User: What surface does this nanobody cover on its target, an Fe2OG dioxygenase domain-containing protein from Dothideales?

Target sequence: MVECILAKIQPNHPPPTILSIDPPIHEFSNGLILMHEFITKEEEEEMIREYHIATASRDGRVLKRGAVHYGPHFDYTTFAVSKSASTPPPEYLTRLLSRLPARDDRDIPDQYTLQHYPPGTGIPPHVDTHSAFEETIYSLSFGASTRMDFKLCGEKESRRLRLPKRSLGGGSETPPPPPSPPVETIEEKAEEWELELPARSLLLMRGPSRYGYTHGIKGRKHDQAGPRLVARQDRYSLTMRKIKPAERIGCDCEFSHVCS

Starting nanobody: QVQLQESGGGLVQAGGSLRLSCKASGIILSIYTVTWYRQAPGKERELVALILAGNRIITVDSVKGRFTISRDNVQNTVYLEMNNLKPEDTAVYYCNARRYDDDDDYWGQGTQVTVSS

In silico complex, binder last:
């Protein structure tokens, strides 16, 4: 099943670099790395159970859209880490840290977000802020597989995202650009990827995939698998990120039109 | 008008069994997450068990193996079968229904369960 999924993605892109066969680990040309079977089925069940216990136990009024957050919080209003009210992550999350393919301390996340995706739900295309988080974003899928869309974000696409202007990128004395002439003919063919994320897999977003692509999940109840429709099941995600220290907040990557 | 009505509570000896029912009107429970909570006097309300619209079941450790949640979509009802009851299970039991995409939820009025030693 995993082999069929990967083959379905590959026809329009270079084949992935195979970093491991058992369990499979593949690196894609846009900087995505997919590690299969990152957690066991027993760990998966524990995580699903703990997620629902945590969300159902909060004051009896369940969740704001199914998200559970642990670790330090970045406050986009003050552009600083909120010092108070951090909920420490439980052990079943922190024990995952030693398994991450961290290259250095910047790859060791301190923030955790759990989210639930019932059939028919998704998340709109977006880019995690370049300024607040270190390069590597980890996304663990569990409960069920999903299909995640990645789209290379050109200047036209960045305008659609309504990204906040970079205030930390340093002062520029450049006058505002003149109104652009109508840009009707410049259609950069948007590079799109659709990657199936199996249950129990860890996705790493690095390099271009971290900085230059949007990622999102369409809100569907079914996915096409060749001639068949396959019903979606309840999927969960754990997103792990490292907040930059205050002196390094900001971004100087090559995708400045997407930087926020 | 949406109503959730719990029934099936009562007084029972330790080791006994009860089946609670949560019957809905005004909504179709099959598309809701239905949760049983309980609240003992002087304590905070706590989760007991839940069933997702997709029929995945979560049960807390203190009642695992003793309580079973189930759904009957034809009767628009969710059940909590409680076996091997203990005095510490004494509480008012509440039914809650919530859709994932909605911040509001519906509550029943509760049903008393009393387990005597």
């Amino acid at each position: 099943m995993v082999e069929c999924i990967l083959a379905k993605i590959q026809p329009n892109h270079p084949p992935p670099t195979i970093l491991s066969i058992d369990p499979p680990i593949h690196e894609f040309s846009n900087g995505l790395i997919l590690m299969h079977e990152f957690i066991t089925k027993e760990e998966e069940e524990e995580m699903i159970r703990e997620y629902h216990i945590a969300t159902a136990s909060r004051d009896g009024r369940v969740l704001k859209r199914g998200a559970v957050h642990y670790g330090p919080h970045f406050d986009y209003t003050t552009f600083a880490v909120s010092k108070s009210a951090s909920t420490p992550p439980p052990e079943y999350l922190t024990r995952l840290l030693s398994r991450l393919p961290a290259r250095d301390d910047r790859d060791i996340p301190d923030q955790y977000t759990l989210q639930h995706y019932p059939p028919g739900t998704g998340i709109p295309p977006h880019v995690d802020t370049h300024s607040a988080f270190e390069e590597t974003i980890y996304s663990l899928s569990f409960g069920a597989s999903t299909r995640m869309d990645f789209k290379l974000c050109g200047e036209k696409e960045s305008r659609r995202l309504r990204l906040p202007k970079r205030s930390l990128g340093g002062g520029s004395e450049t006058p505002p650009p003149p109104p652009s002439p109508p840009v009707e003919t410049i259609e950069e063919k948007a590079e799109e990827w659709e990657l199936e994320l199996p249950a129990r897999s860890l996705l790493l977003m690095r390099g271009p995939s971290r900085y230059g692509y949007t990622h999102g999940i369409k809100g569907r109840k079914h996915d096409q698998a060749g001639p068949r429709l396959v019903a979606r099941q309840d999927r969960y995600s754990l997103t792990m990120r490292k907040i930059k220290p205050a002196e390094r907040i900001g971004c100087d990557c090559e995708f400045s039109h997407v930087c926020s | 008008q949406v109503q959730l009505q719990e029934s099936g509570g009562g007084l029972v000896q330790a080791g006994g069994s009860l089946r609670l029912s949560c019957k809905a009107s005004g909504i179709i429970l099959s598309i809701y997450t239905v949760t049983w909570y309980r609240q003992a006097p002087g304590k905070e309300r706590e989760l007991v068990a839940l069933i997702l619209a997709g029929n995945r079941i979560i049960t807390v450790d203190s009642v695992k193996g003793r309580f079973t949640i189930s759904r009957d979509n034809v009767q628009n009802t969710v059940y909590l079968e409680m076996n091997n009851l203990k005095p510490e299970d004494t509480a008012v039991y509440y039914c809650n229904a919530r859709r994932y995409d909605d911040d509001d939820d519906y509550w029943g009025q509760g049903t008393q369960v009393t387990v005597s030693s």

Model: It covers a helical stretch of the target from Glu45 to Ala56, along with nearby strand and loop residues such as His116, Pro118 and Asp234. The binder meets this surface with CDR2, CDR3 and part of its framework. Numbering runs sequentially along each chain, without an antibody scheme. All structures and effects on binding here are computed, reflecting how a model judges the interface, and none is measured.

User: The first candidate is D101V, in CDR3. What does it do?

Model: Binder Asp101 only grazes target Arg65, and predicted binding is unchanged with the replacement. Valine brushes target Thr121 instead, while binder Tyr100 loses its packing on target Pro118 and Thr121. Position 101 appears too peripheral for its charge to matter much. The starting design stays.

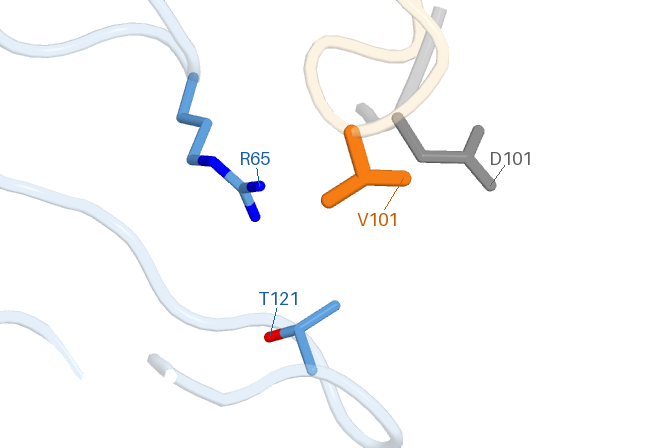
D101V is shown with target Arg65 and Thr121, with the old side chain in gray, the new one in orange and target residues in blue. The close-ups each come from a single predicted structure, whose polar contacts are dashed; the text goes by what most predictions agree on, which may be fewer bonds.

User: What about I31D, in CDR1?

Model: Binder Ile31 has no consistent contact with the target. Predicted binding is stronger, and this becomes the best design so far. Aspartate makes no lasting contact either. Binder Lys64 no longer sits near the like charge of target Arg49, but the contacts offer no clear explanation for the gain.

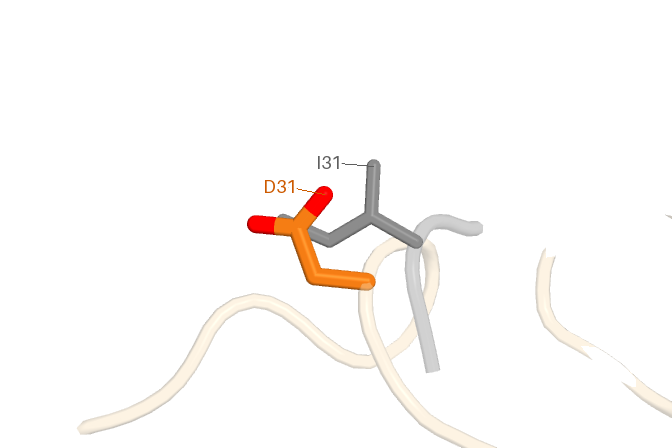
I31D is shown with no target residue near enough to draw.

User: With Asp31 kept, how does Y100F fare?

Model: Binder Tyr100, in CDR3, rests against target Arg65, Pro118 and Thr121. Computed binding goes down, so tyrosine stays. Phenylalanine still lies on Pro118 and Thr121 but trades Arg65 for target His116. Since the replacement removes only a hydroxyl, that group probably helps the ring suit this partly polar patch.

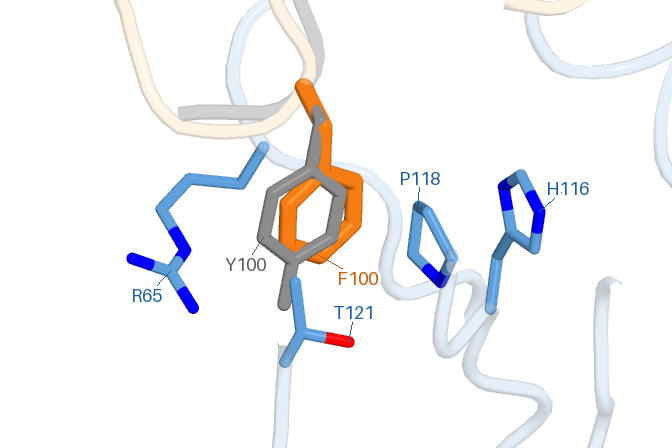
Y100F is shown with target Arg65, His116, Pro118 and Thr121.

User: And R56S, in CDR2?

Model: Binder Arg56 forms a salt bridge with target Glu45 and packs against Ile48 on the same helix. The replacement is predicted to be harmful and is dropped. Serine hydrogen-bonds to target Asp234 instead, and binder Tyr37 loses its hydrogen bond to the backbone of target Ala56. A short, neutral side chain likely cannot make up for arginine's charge and reach.

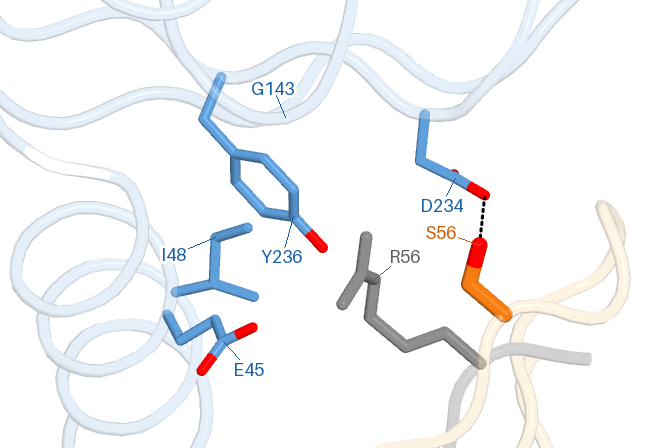
R56S is shown with target Glu45, Ile48, Gly143, Asp234 and Tyr236.

User: What happens with D103G?

Model: Binder Asp103, in CDR3, has no regular partner on the target. Computed binding holds level, so aspartate is retained. Glycine finds no partner either, and binder Tyr37 stops packing on target Ala56. The side chain at 103 seems to contribute little.

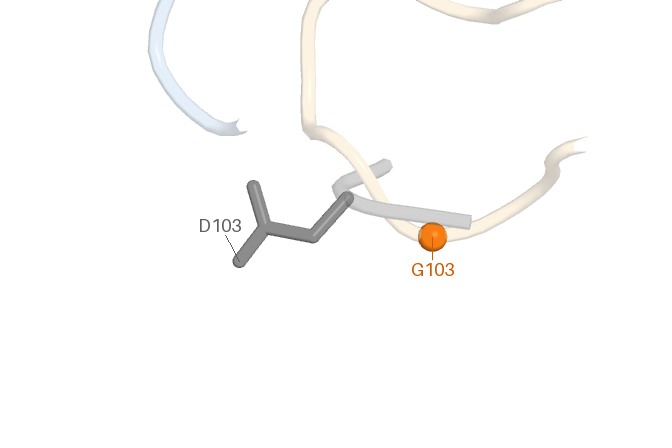
D103G is shown with the old binder laid onto the new pose and no target residue within drawing range.

User: How does D105Y compare with the best design so far?

Model: Binder Asp105, also in CDR3, makes a salt bridge with target Arg58. Predicted binding is about the same, and the candidate is not adopted. The pose shifts, with tyrosine packing on target Arg61 and hydrogen-bonding to it. Binder Tyr37 loses its hydrogen bond to target Ala56, and binder Lys64 moves near target Arg49. The new contacts may offset these costs, since an arginine can pair with an aromatic ring as well as an acid.

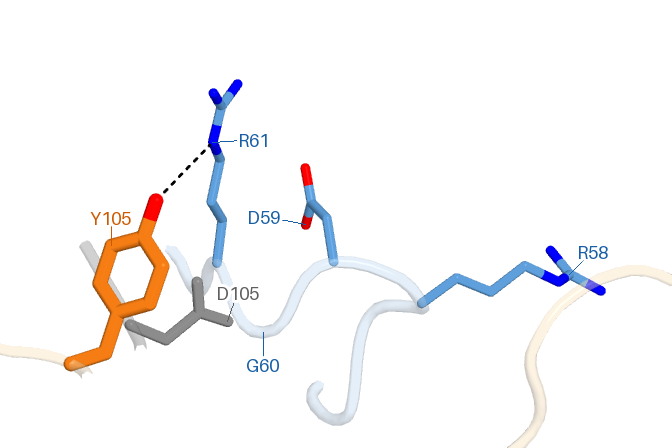
D105Y is shown with target Arg58, Asp59, Gly60 and Arg61.

User: What does R56G do?

Model: It removes the binder arginine that pairs with target Glu45 and leans on Ile48. Predicted binding is weaker, so Arg56 remains. Glycine makes no sustained contact, and binder Tyr37 again loses its hydrogen bond to target Ala56. Together with the serine result, this suggests that the long, positive side chain matters, though it does not separate charge from packing.

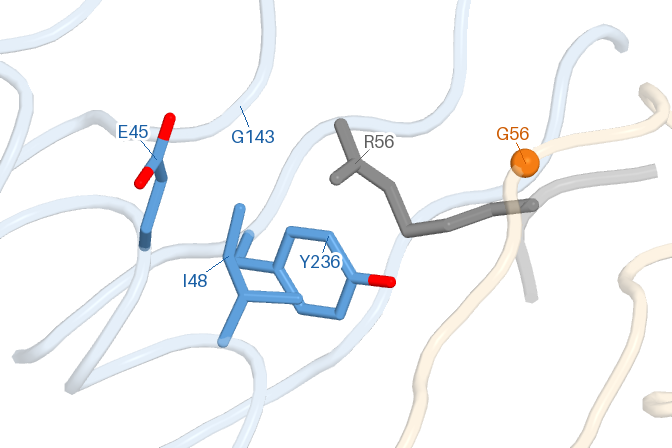
R56G is shown with target Glu45, Ile48, Gly143 and Tyr236.

User: How about L50S, in CDR2?

Model: Binder Leu50 sits against His52 on the target helix. Computed binding goes down sharply, and leucine is kept. Serine has no stable contact, and the losses spread: binder Leu47 leaves target Ile53, binder Leu52 leaves target His116, and binder Tyr37 loses its bond to target Ala56. Binder Arg56 does gain a hydrogen bond to the backbone of target Gly143. Leucine's nonpolar bulk probably both covers the histidine ring and helps seat the surrounding residues.

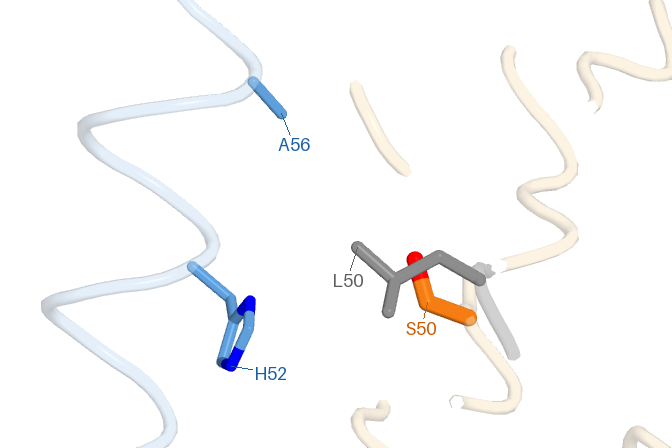
L50S is shown with target His52 and Ala56.

User: What comes of D103E?

Model: Binder Asp103 still has no dependable contact. The replacement is predicted to be harmless but brings no gain, so it is left out. The longer glutamate just reaches target Lys64, apparently too lightly to matter. As with glycine, the position looks tolerant.

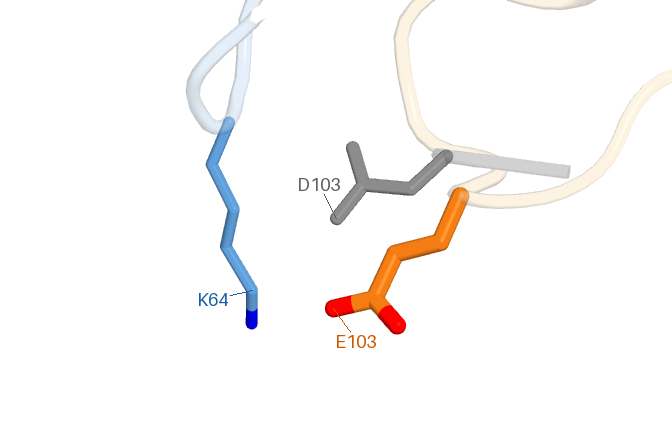
D103E is shown with target Lys64.

User: And I28T, in CDR1?

Model: Binder Ile28 does not consistently touch the target. Computed binding is essentially unchanged, and isoleucine stays. Threonine also remains clear of the target, which probably explains why added polarity makes no difference here.

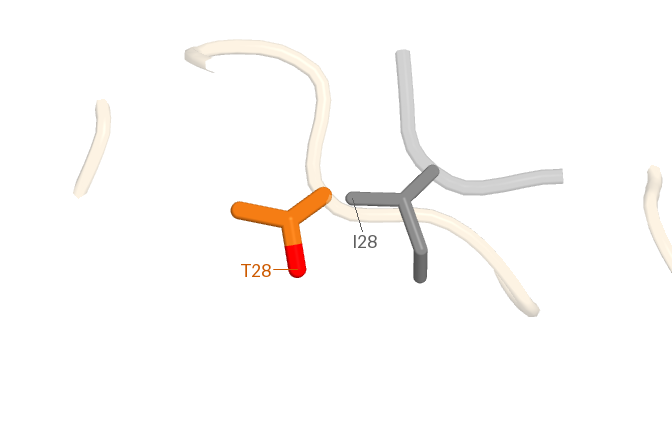
I28T is shown with no target residue close enough to include.

User: What is the prediction for L52F?

Model: Binder Leu52, in CDR2, nestles among target His52, His116 and Asp234. Predicted binding is much weaker, and the candidate is set aside. The model cannot place this binder with confidence, so there are no reliable new contacts to describe. A rigid aromatic ring may be too large for the space where the target's helix, strand and loop meet.

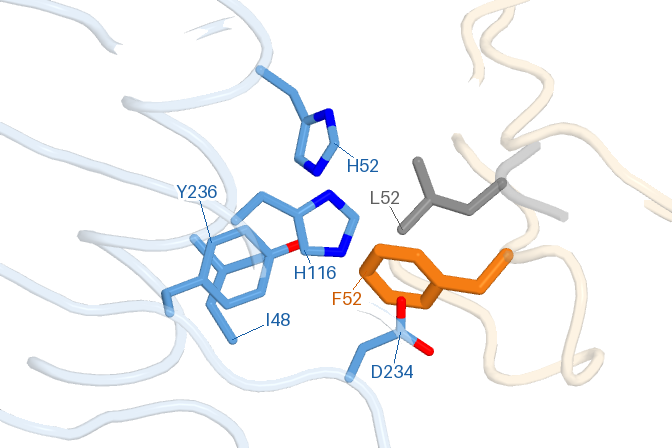
L52F is shown with target Ile48, His52, His116, Asp234 and Tyr236.

User: How does I58V turn out?

Model: Binder Ile58, in CDR2, packs against target Arg49 and His52. Computed binding goes up, making this the best design so far. Valine keeps that packing, while binder Val60 reaches target Ile53 and binder Arg56 hydrogen-bonds to the backbone of target Gly143. Being one carbon smaller may let the binder settle better against the helix. The gain comes even though binder Lys64 is back near target Arg49, so that repulsion is probably minor.

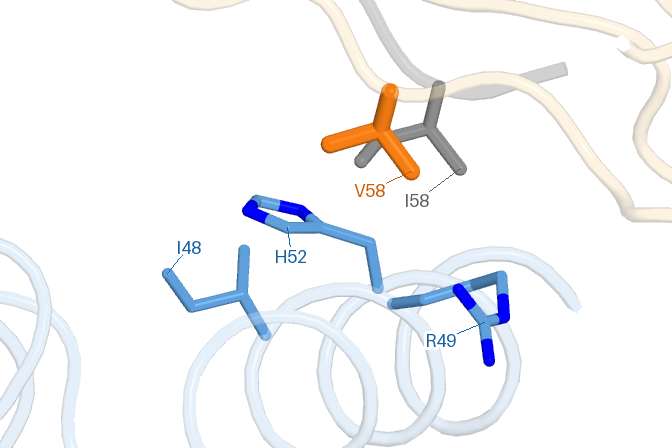
I58V is shown with target Ile48, Arg49 and His52.

User: Building on Asp31 and Val58, what does V58H do?

Model: It replaces the binder valine lying on target Arg49 and His52. This is predicted to be very harmful, so valine stays. No trustworthy pose emerges. Histidine is bulkier and more polar than either valine or isoleucine, and plausibly fits poorly against the helix.

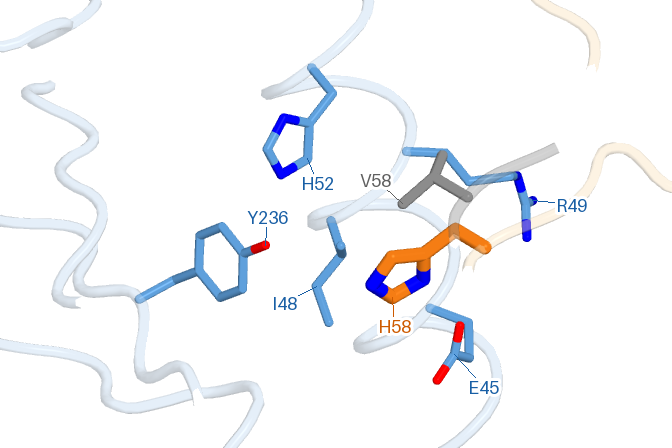
V58H is shown with target Glu45, Ile48, Arg49, His52 and Tyr236.

User: And next door, T59H?

Model: In the best design so far, binder Thr59 makes only glancing contact with target Arg49. Predicted binding hardly moves, and threonine is retained. Histidine touches Arg49 just as lightly, and binder Val58 loses its packing on target His52. In the starting design, position 59 bonds to Arg49 through its backbone, which may explain why its side chain matters little.

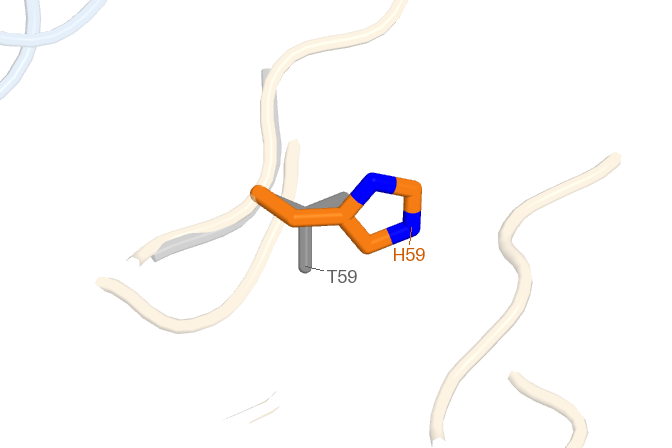
T59H is shown with no target residue near enough to appear.

User: What does L50S do now that Val58 is present?

Model: Binder Leu50 still packs on target His52. Once more, predicted binding is far weaker, and leucine stays. This time the binder's placement is too uncertain to read contacts from. The same result in both backgrounds supports the idea that this spot needs nonpolar bulk.

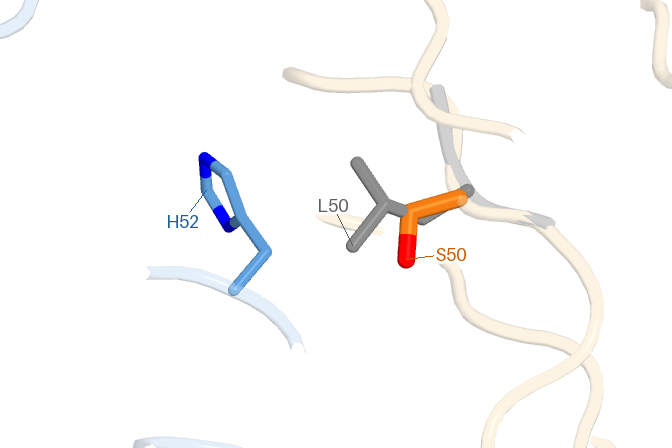
L50S is shown with target His52.

User: How does L52I fare?

Model: Binder Leu52 now lies against target His116 and Asp234. The replacement is predicted to be helpful and gives a new best design so far. Isoleucine keeps Asp234 and packs on target His52 in place of His116. Binder Val58 adds packing on target Ile53, and the backbone of binder Thr59 hydrogen-bonds to target Arg49, while the binder's Arg56 and Val60 lose their contacts with target Gly143 and Ile53, respectively. Isoleucine is the same size as leucine but branches nearer the backbone, so shape probably accounts for the gain, consistent with the limited room suggested by phenylalanine.

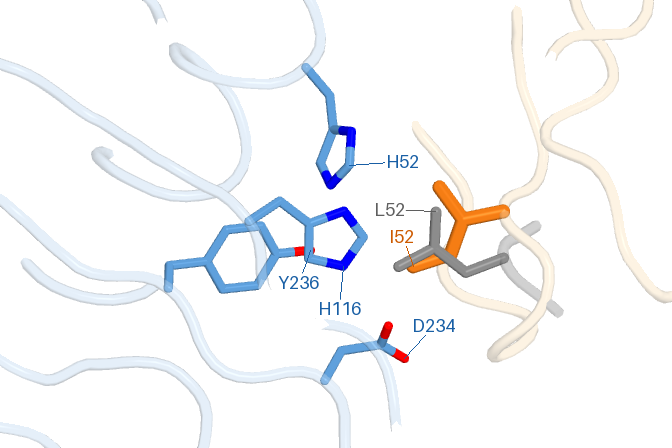
L52I is shown with target His52, His116, Asp234 and Tyr236.

User: Which design is best overall?

Model: It is the one carrying I31D, I58V and L52I. Its predicted binding is much stronger than the starting design's, and its interface is modelled with confidence.

Final nanobody: QVQLQESGGGLVQAGGSLRLSCKASGIILSDYTVTWYRQAPGKERELVALIIAGNRIVTVDSVKGRFTISRDNVQNTVYLEMNNLKPEDTAVYYCNARRYDDDDDYWGQGTQVTVSS

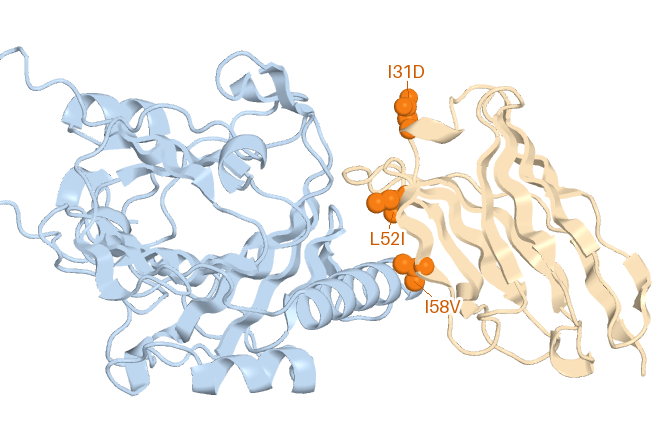
The final complex is shown with the target in pale blue, the binder in pale orange and the side chains that differ from the start as orange spheres.

User: So what does this target want from a binder?

Model: The predictions favor compact nonpolar side chains against the target helix around His52: leucine at binder position 50, isoleucine at 52 and valine at 58. They also favor arginine at binder 56, reaching target Glu45 and Ile48, and tyrosine at binder 100, over target Pro118 and Thr121. Aspartate is preferred to isoleucine at binder 31, for reasons the contacts leave open.

The binder's framework completes the modelled interface, with Tyr37 and Leu47 on target Ala56, Leu47 also on target Ile53, and Asp61 paired with target Arg49, although no candidate tests these directly. Binder positions 28, 59, 101, 103 and 105 tolerate the replacements tried.

The predictions argue most strongly against serine at binder 50, phenylalanine at 52 and histidine at 58, and also against shortening binder Arg56 to serine or glycine or removing the hydroxyl of binder Tyr100. Along the helix, they favor small adjustments of shape that preserve nonpolar packing.